# Mutations in an antibody Fv against thiosulfate sulfurtransferase GlpE

Target, bacterial thiosulfate sulfurtransferase GlpE (residues unprefixed): MQLLDPTDAHAFLQRTPAALFIDCRSEMEHLFVGHPAGAHHVSWNDGPHWEVNPEFVPTVRKLSGHGFDRPIVLICRSGNRSAAAARALEEAGFSDVYVVRHGFEGDLDATRHRNTLNGWRHAGLPWEQC

Starting Fv (heavy chain H:, light chain L:, each numbered sequentially): VH: QVQLQESGPGLVKPSETLSLTCTVSGFSLRGPQSHWVRQAPGKGLEWLGVIFGDGFTNYNTPFTSRLTISVDTSKNQFSLKLSSVTAADTAVYYCARKDSGKNMHWGQGTLVTVSS VL: EIVLTQSPDFQSVTPKEKVTITCRASQSIYKYLHWYQQKPDQSPKLLIKHANELVSGIPSRFSGSGSGTDFTLTINSLEAEDAATYYCQQSFSGPWTFGQGTKLEIK

Folding the sequences together gives this model.
């Protein structure tokens, strides 16, 4: 997998219309925290049990039209879930997988706030919420 | 070095099942896509289908009712079964593997003739 | 399914000349077009991936260009060993498909 800073990931998505942009966070995060504009929501895991979603790989396959060369760009909260999801896609035969470094909300700062140091939303990139 | 070799009967009777095995040797990156491709004498290449490391399969539309691709990870092999064959299924059959590093490895091919 | 149409079907060429082979897709496949070389009684050999990425070990006289629906393979100074059949192949969507082939012969 390749890591892209949020601004590079946005630029890549703008110039690469074949790419699929996947928010792999929980449904609650997608809806209430907000999400990148144009991302498909496919949970890597979700509450209450936080087990890996067995439909993650099948759903991404369907979205890709079963062509495994299409770029897949993954974003989660701060980078950890998307790295695990990327490895699962690579093991399933996807050949062009990217992860957004620092995710949507970024790292915690010294006072335990996010969106203050890095991340998609901190970079001022397009996003939506319910 | 990844190497692939097709094996199986070179002659199959009409209406029977064509069965081939591809044996993979050498280092292989994780997440393989294991493909079967055929080429009728004097004709172009025709993709038959793929099996992935997790067992998911995708078959070319004309073959969906006759084709089965399977994997045996303990033997490092994947296989092709094509049922109800006719003379039109006479071809050189290739196995090929694509890994997550986008490298493509081909077998040497094996001719299968469908004849009485 | 995505149909790939190559042109020409056959071309007889003189060594050292520039050769151009085209591939047209029935719908956009972006850059997910690959070029293969096949010599008689041999397996296909990948030359170009993703429209323009030259595969390691392939001579630099081979190049690829195009995106969307129109793609070109170019051989910039034909060598006698380049006599072969050339196929384009798309990996954008399943089923994966090949073009019908272009046979190159040396005059």
């Amino acid at each position: 997998m390749q890591l892209l800073d949020p601004t590079d990931a946005h630029a890549f998505l703008q110039r690469t219309p074949a790419a699929l942009f996947i928010d792999c966070r929980s449904e609650m995060e997608h809806l209430f925290v907000g999400h990148p504009a144009g991302a498909h929501h496919v949970s890597w895991n979700d509450g209450p049990h936080w087990e890996v979603n067995p439909e993650f790989v099948p759903t991404v396959r369907k979205l890709s039209g079963h062509g495994f060369d299409r770029p897949i760009v993954l974003i989660c909260r701060s980078g950890n879930r998307s790295a695990a999801a990327a490895r699962a896609l690579e093991e399933a035969g996807f050949s062009d997988v990217y992860v957004v470094r620092h995710g949507f909300e970024g790292d915690l700062d010294a006072t335990r706030h996010r969106n203050t140091l890095n991340g998609w939303r901190h970079a001022g990139l397009p996003w939506e919420q319910c | 070095q990844v190497q692939l070799q097709e094996s199986g009967p070179g002659l199959v009777k009409p209406s029977e099942t064509l069965s081939l095995t591809c044996t993979v040797s050498g280092f292989s990156l994780r997440g393989p896509q294991s493909h079967w491709v055929r080429q009728a004498p004097g004709k172009g290449l025709e993709w038959l289908g793929v099996i992935f490391g997790d067992g998911f399969t995708n078959y070319n539309t004309p073959f969906t009712s006759r084709l089965t691709i399977s994997v045996d990870t303990s033997k490092n092999q994947f296989s092709l079964k094509l049922s109800s064959v006719t003379a039109a299924d006479t071809a050189v059959y290739y196995c090929a593997r694509k890994d997550s590093g986008k490298n493509m490895h081909w077998g040497q091919g094996t001719l299968v003739t469908v004849s009485s | 399914e995505i149909v790939l149409t190559q042109s020409p079907d056959f071309q007889s060429v003189t060594p050292k000349e520039k050769v151009t082979i085209t591939c047209r897709a029935s719908q956009s496949i972006y850059k997910y077009l690959h070029w293969y070389q096949q010599k008689p009684d041999q397996s296909p050999k990948l030359l170009i991936k993703h429209a323009n990425e030259l595969v390691s070990g392939i001579p630099s006289r081979f190049s690829g260009s195009g995106s969307g629906t129109d793609f070109t393979l170019t051989i910039n100074s034909l060598e006698a060993e380049d006599a072969a059949t050339y196929y384009c192949q798309q990996s954008f969507s399943g089923p994966w498909t090949f073009g019908q082939g272009t046979k190159l012969e040396i005059k």

All structures and outcomes here are computed predictions, not measurements.

## Step 1: L:Y32F and L:S93E

The predicted effect of L:Y32F with L:S93E is stronger binding. Without its hydroxyl, L:Phe32 still lies against Ala18, Asp69 and Arg70. L:Glu93 rests on Gly65, which the shorter serine only grazed. Either mutation could account for the gain, and both enter the working design.

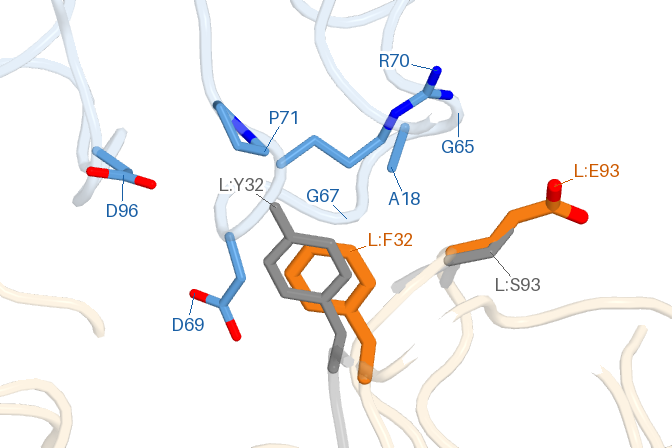
L:Y32F and L:S93E, with old side chains in gray, new ones in orange, and target residues including Ala18, Gly65, Asp69 and Arg70 in blue. These views use one predicted model apiece and draw its polar contacts as dashes; some don't hold up in repeat predictions, and the text doesn't count them.

## Step 2: H:F52A

The H:F52A variant is expected to bind far more strongly. Alanine gives up the ring's contacts with Ala92 and Gly93 but keeps Phe68, which H:Gln33 and H:Val50 now also reach. H:Asp54 gains a backbone hydrogen bond with Glu91. Removing bulk apparently lets the heavy chain settle around Phe68, and the mutation is kept.

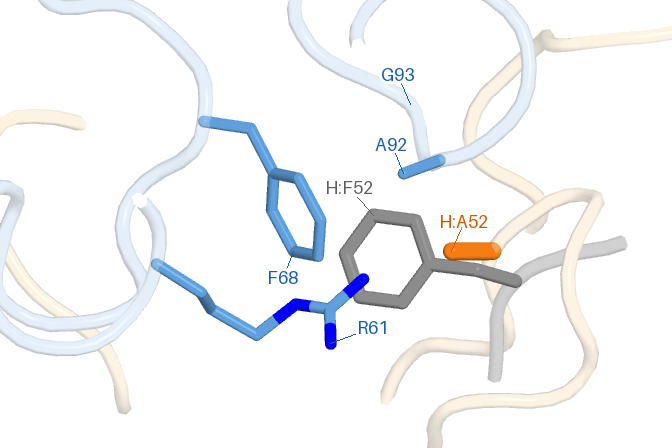
H:F52A beside target Arg61, Phe68, Ala92 and Gly93.

## Step 3: H:D54L and H:F56R

With H:D54L and H:F56R, the modelled Fv binds much more loosely, and neither is kept. Leucine loses the aspartate's salt bridge to Arg61 and backbone bond to Glu91. Arginine leaves the phenylalanine's site on Arg61, His66 and Phe68 for Val57 and Ala92. A more positive loop plausibly suits Arg61 poorly, despite new hydrogen bonds from H:Thr57 and H:Asn58.

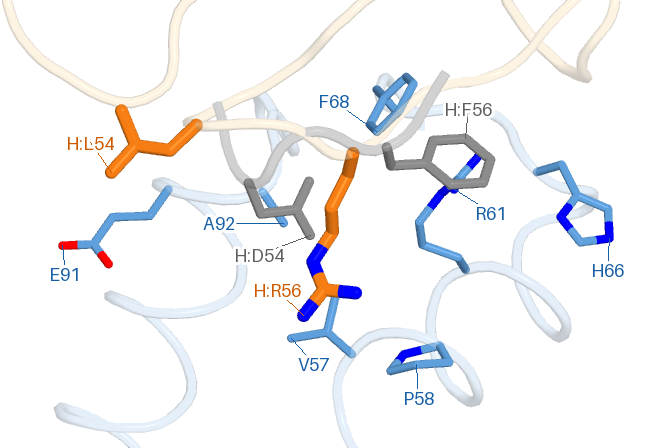
H:D54L and H:F56R with target Val57, Arg61, His66, Phe68 and Glu91.

## Step 4: H:V50L

The H:V50L variant is predicted to associate about as readily as the working design. Both side chains contact Phe68, suggesting room for a slightly larger aliphatic group. Elsewhere, H:Lys102 gains contact with Ser95 while hydrogen bonds to Asp69 and Glu91 disappear. Valine stays.

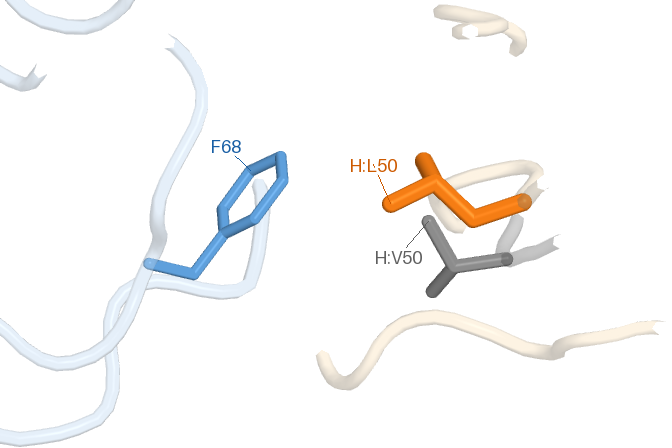
H:V50L next to target Phe68.

## Step 5: H:G31R and H:D54I

The expected effect of H:G31R with H:D54I is weaker binding. H:Arg31 forms a salt bridge with Glu90, which glycine only skirted, but H:Ile54 loses the bridge to Arg61. H:Val50 and H:Phe56 also come off Phe68. The new ion pair seems not to repay these losses, and both mutations are dropped.

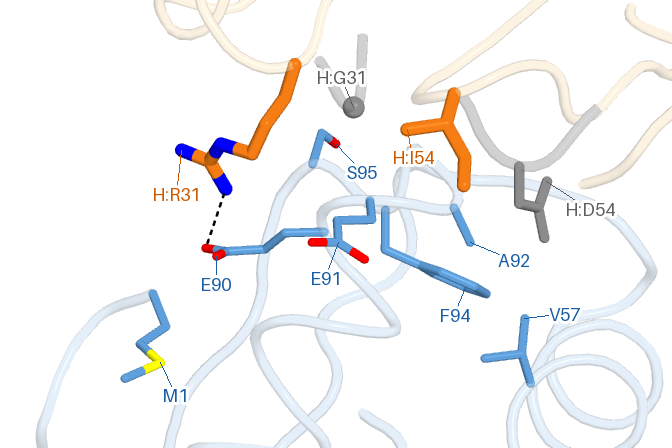
H:G31R and H:D54I near target Val57, Glu90, Glu91 and Ala92.

## Step 6: H:A52M and L:E93T

The variant carrying H:A52M and L:E93T is predicted to bind less strongly and is set aside. Methionine reaches Ala92 and Gly93, as the original phenylalanine did, and H:Gln33 loses Phe68. L:Thr93 replaces a glancing contact with a hydrogen bond to the Gly65 backbone. Renewed bulk at H:52 is the likelier cause, given step 2.

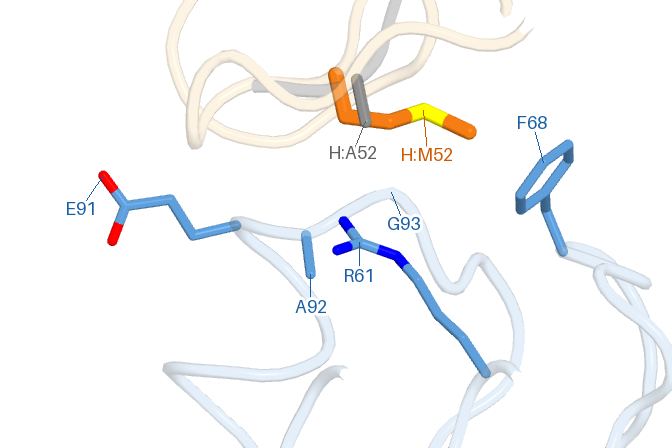
H:A52M among target Phe68, Ala92 and Gly93.

## Step 7: H:F56E and H:K98N

With H:F56E and H:K98N, computed binding is far looser. Glutamate keeps Arg61 but lacks the ring's contacts with His66 and Phe68. Neutral asparagine cannot replace the lysine's salt bridge to Asp69. Both losses may contribute, and the working design is unchanged.

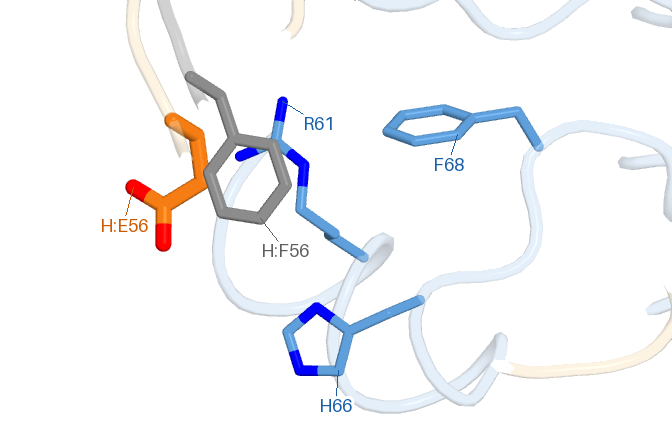
H:F56E facing target Arg61, His66 and Phe68.

## Step 8: H:V50I and L:G94Y

The Fv bearing H:V50I and L:G94Y is modelled as associating much less readily and is not kept. Isoleucine contacts Phe68 as valine does. L:Tyr94 lies across His66, Gly67 and Phe68 and bonds to the His66 backbone, but glycine's backbone hydrogen bond to Gly65 is gone. That close backbone approach may matter more than added side-chain contact.

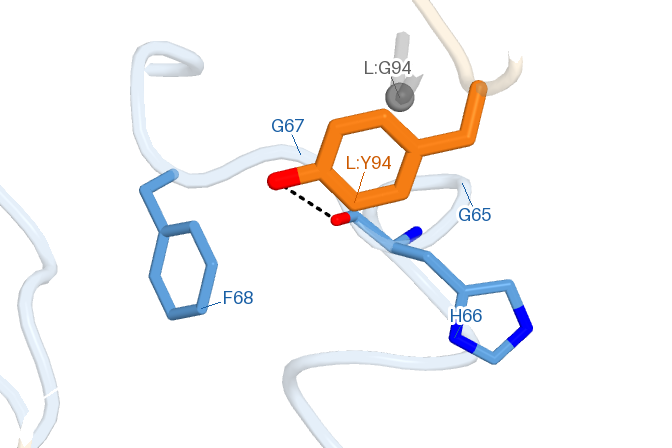
L:G94Y against target Gly65, His66, Gly67 and Phe68.

## Step 9: H:A52D and L:F32K

The computed effect of H:A52D with L:F32K is far weaker binding, so both are discarded. The variant cannot be placed reliably on the target, leaving no contacts to interpret. Charge may be costly where alanine met Phe68, or where phenylalanine lay against Ala18 and Asp69 through Pro71.

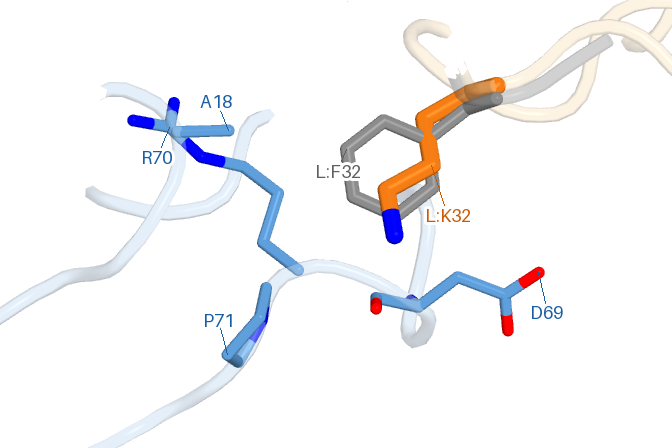
L:F32K, overlaid on the earlier design's pose, with target Ala18, Asp69, Arg70 and Pro71.

## Step 10: H:G53I and H:K98A

The variant with H:G53I and H:K98A is expected to bind less strongly. Isoleucine, like glycine, only brushes Glu91. Alanine removes the salt bridge to Asp69 and, as in step 7, H:Gln33 loses its hydrogen bond to that residue. This points tentatively to the missing lysine, and neither mutation is retained.

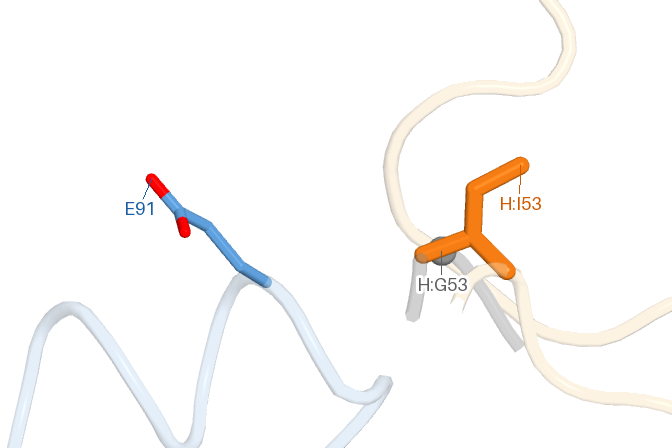
H:G53I near target Glu91.

## Step 11: H:R30K and L:G94K

With H:R30K and L:G94K, predicted binding is much looser, and the pair is dropped. H:Lys30 loses a marginal contact with Glu91. L:Lys94 meets His66 and Phe68 but forfeits the backbone bond to Gly65. Tyrosine did likewise, suggesting that this position suits glycine.

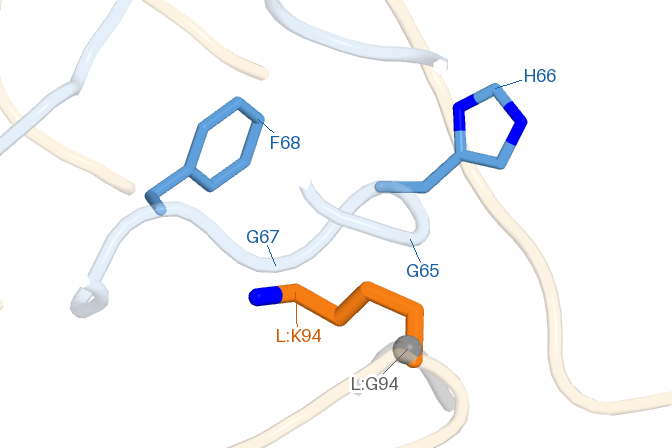
L:G94K alongside target Gly65, His66 and Phe68.

## Step 12: H:G31T and H:F56D

The Fv with H:G31T and H:F56D is predicted to associate less readily than the working design, which stands. Threonine makes no lasting contact where glycine skimmed the target. H:Asp56 forms a salt bridge with Arg61 but leaves His66 and Phe68. Charge pairing here appears a poor substitute for aromatic packing.

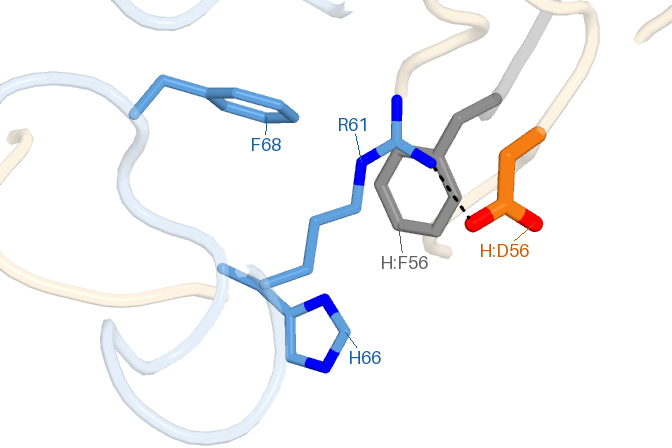
H:F56D with target Arg61, His66 and Phe68.

## Step 13: L:E93N and L:W96L

The expected effect of L:E93N with L:W96L is neither stronger nor weaker binding. Asparagine, like glutamate, sits at the edge of Gly65 and Gly67. Leucine loses only the tryptophan's faint contacts with Gly67 and Asp69. Neither replaced side chain seems to contribute much, and the working design stays as it is.

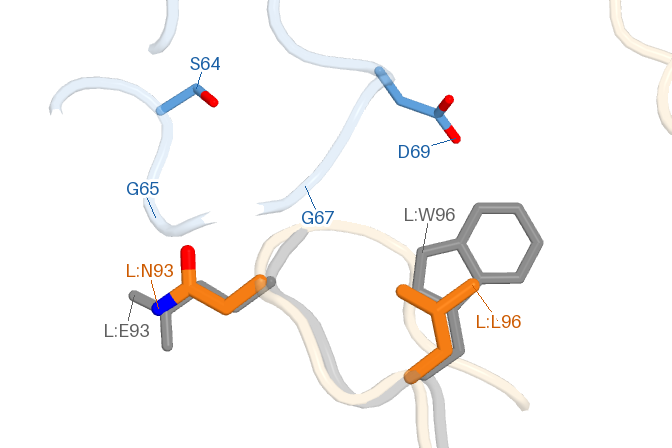
L:E93N and L:W96L near target Ser64, Gly65, Gly67 and Asp69.

## Step 14: H:S34D and L:W96F

The variant combining H:S34D and L:W96F is predicted to bind more strongly and becomes the working design. L:Phe96 sits against Gly67 and Phe68, perhaps fitting better than the larger tryptophan. H:Asp34, like serine, makes no stable target contact, though an indirect contribution is possible. The gain comes despite lost hydrogen bonds from H:Gln33 to Asp69 and H:Asp54 to Glu91.

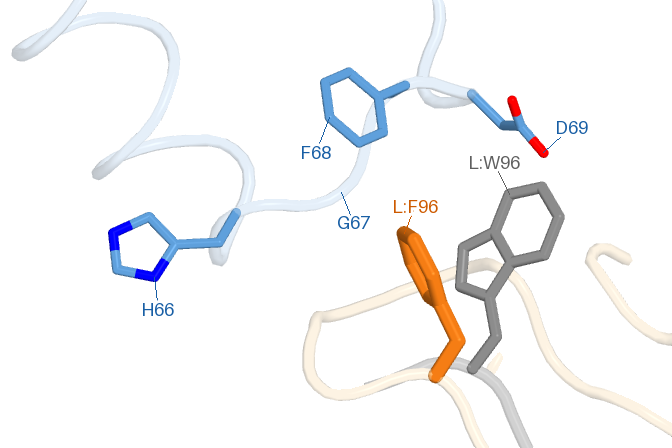
L:W96F beside target Gly67, Phe68 and Asp69.

## Step 15: H:Q33T and H:M104E

With H:Q33T and H:M104E, modelled binding is tighter, and both are carried forward. Threonine keeps glutamine's contacts with Phe68 and Gly93 but not its hydrogen bond to the Gly93 backbone. Neither residue at H:104 steadily touches the target. H:Arg30 now rests against Glu91, but the contacts do not clearly explain the gain.

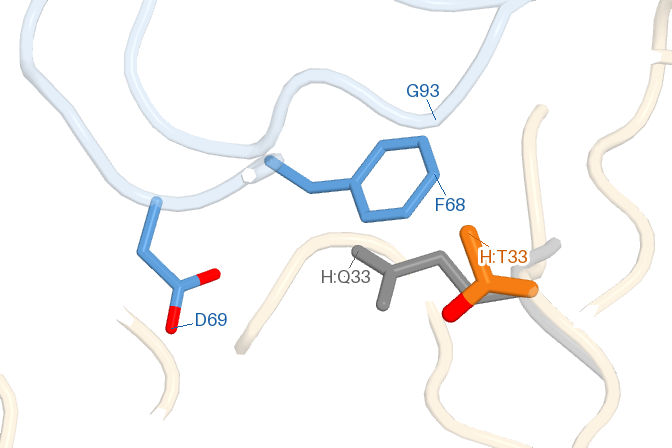
H:Q33T with target Phe68, Asp69 and Gly93.

## Step 16: H:S100N and L:F96Y

The Fv carrying H:S100N and L:F96Y is expected to associate about as readily as the working design. Asparagine, like serine, remains peripheral near Ser95. Tyrosine trades packing against Gly67 and Phe68 for a hydrogen bond to the Phe68 backbone, seemingly an even exchange. Neither is adopted.

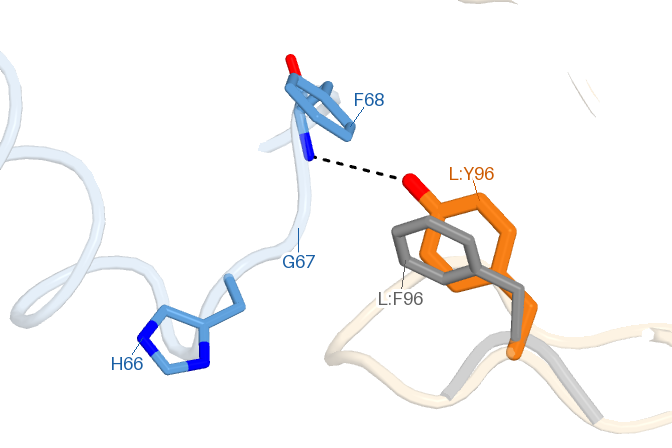
L:F96Y next to target His66, Gly67 and Phe68.

## Final design and what the predictions favor

The best design, from step 15, carries H:Q33T, H:S34D, H:F52A, H:M104E, L:Y32F, L:S93E and L:W96F. It is predicted to bind far more strongly than the starting Fv, with a confidently modelled interface.

Final sequence: VH: QVQLQESGPGLVKPSETLSLTCTVSGFSLRGPTDHWVRQAPGKGLEWLGVIAGDGFTNYNTPFTSRLTISVDTSKNQFSLKLSSVTAADTAVYYCARKDSGKNEHWGQGTLVTVSS VL: EIVLTQSPDFQSVTPKEKVTITCRASQSIYKFLHWYQQKPDQSPKLLIKHANELVSGIPSRFSGSGSGTDFTLTINSLEAEDAATYYCQQSFEGPFTFGQGTKLEIK

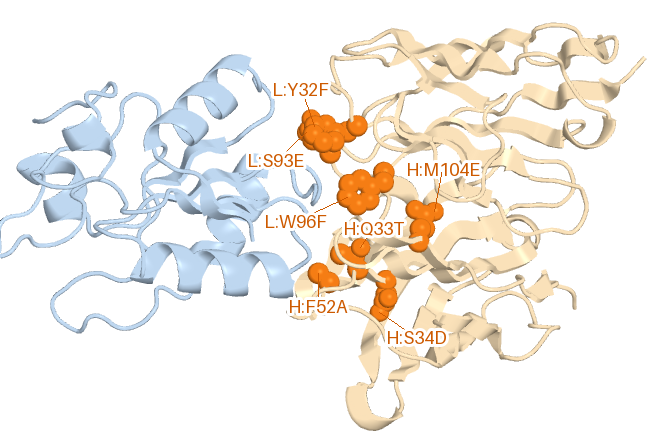
The final complex, with the target pale blue, the Fv pale orange and side chains that differ from the start as orange spheres.

The predictions favor a binder that surrounds target Phe68 with a small H:Ala52, an aliphatic residue at H:50, H:Thr33, and aromatic rings at H:56 and L:96. Beside this pocket, they favor H:Asp54 paired with Arg61 and L:Gly94 bonded to the Gly65 backbone. H:Arg30 pairs with Glu91, L:Ser91 bonds to Asp69, and the rings of L:Tyr30, L:Phe32 and L:Phe92 cover Pro17, Ala18, Asp69 and Arg70.

They disfavor bulk at H:52 or L:94, hydrophobic replacements for H:Asp54, and charge at H:52, H:56 or L:32. H:Lys98 also seems worth keeping, although its salt bridge is not among the final contacts. Apart from the changes H:F52A and H:V50L, every mutation comes in a pair, so most single-position preferences remain inferences.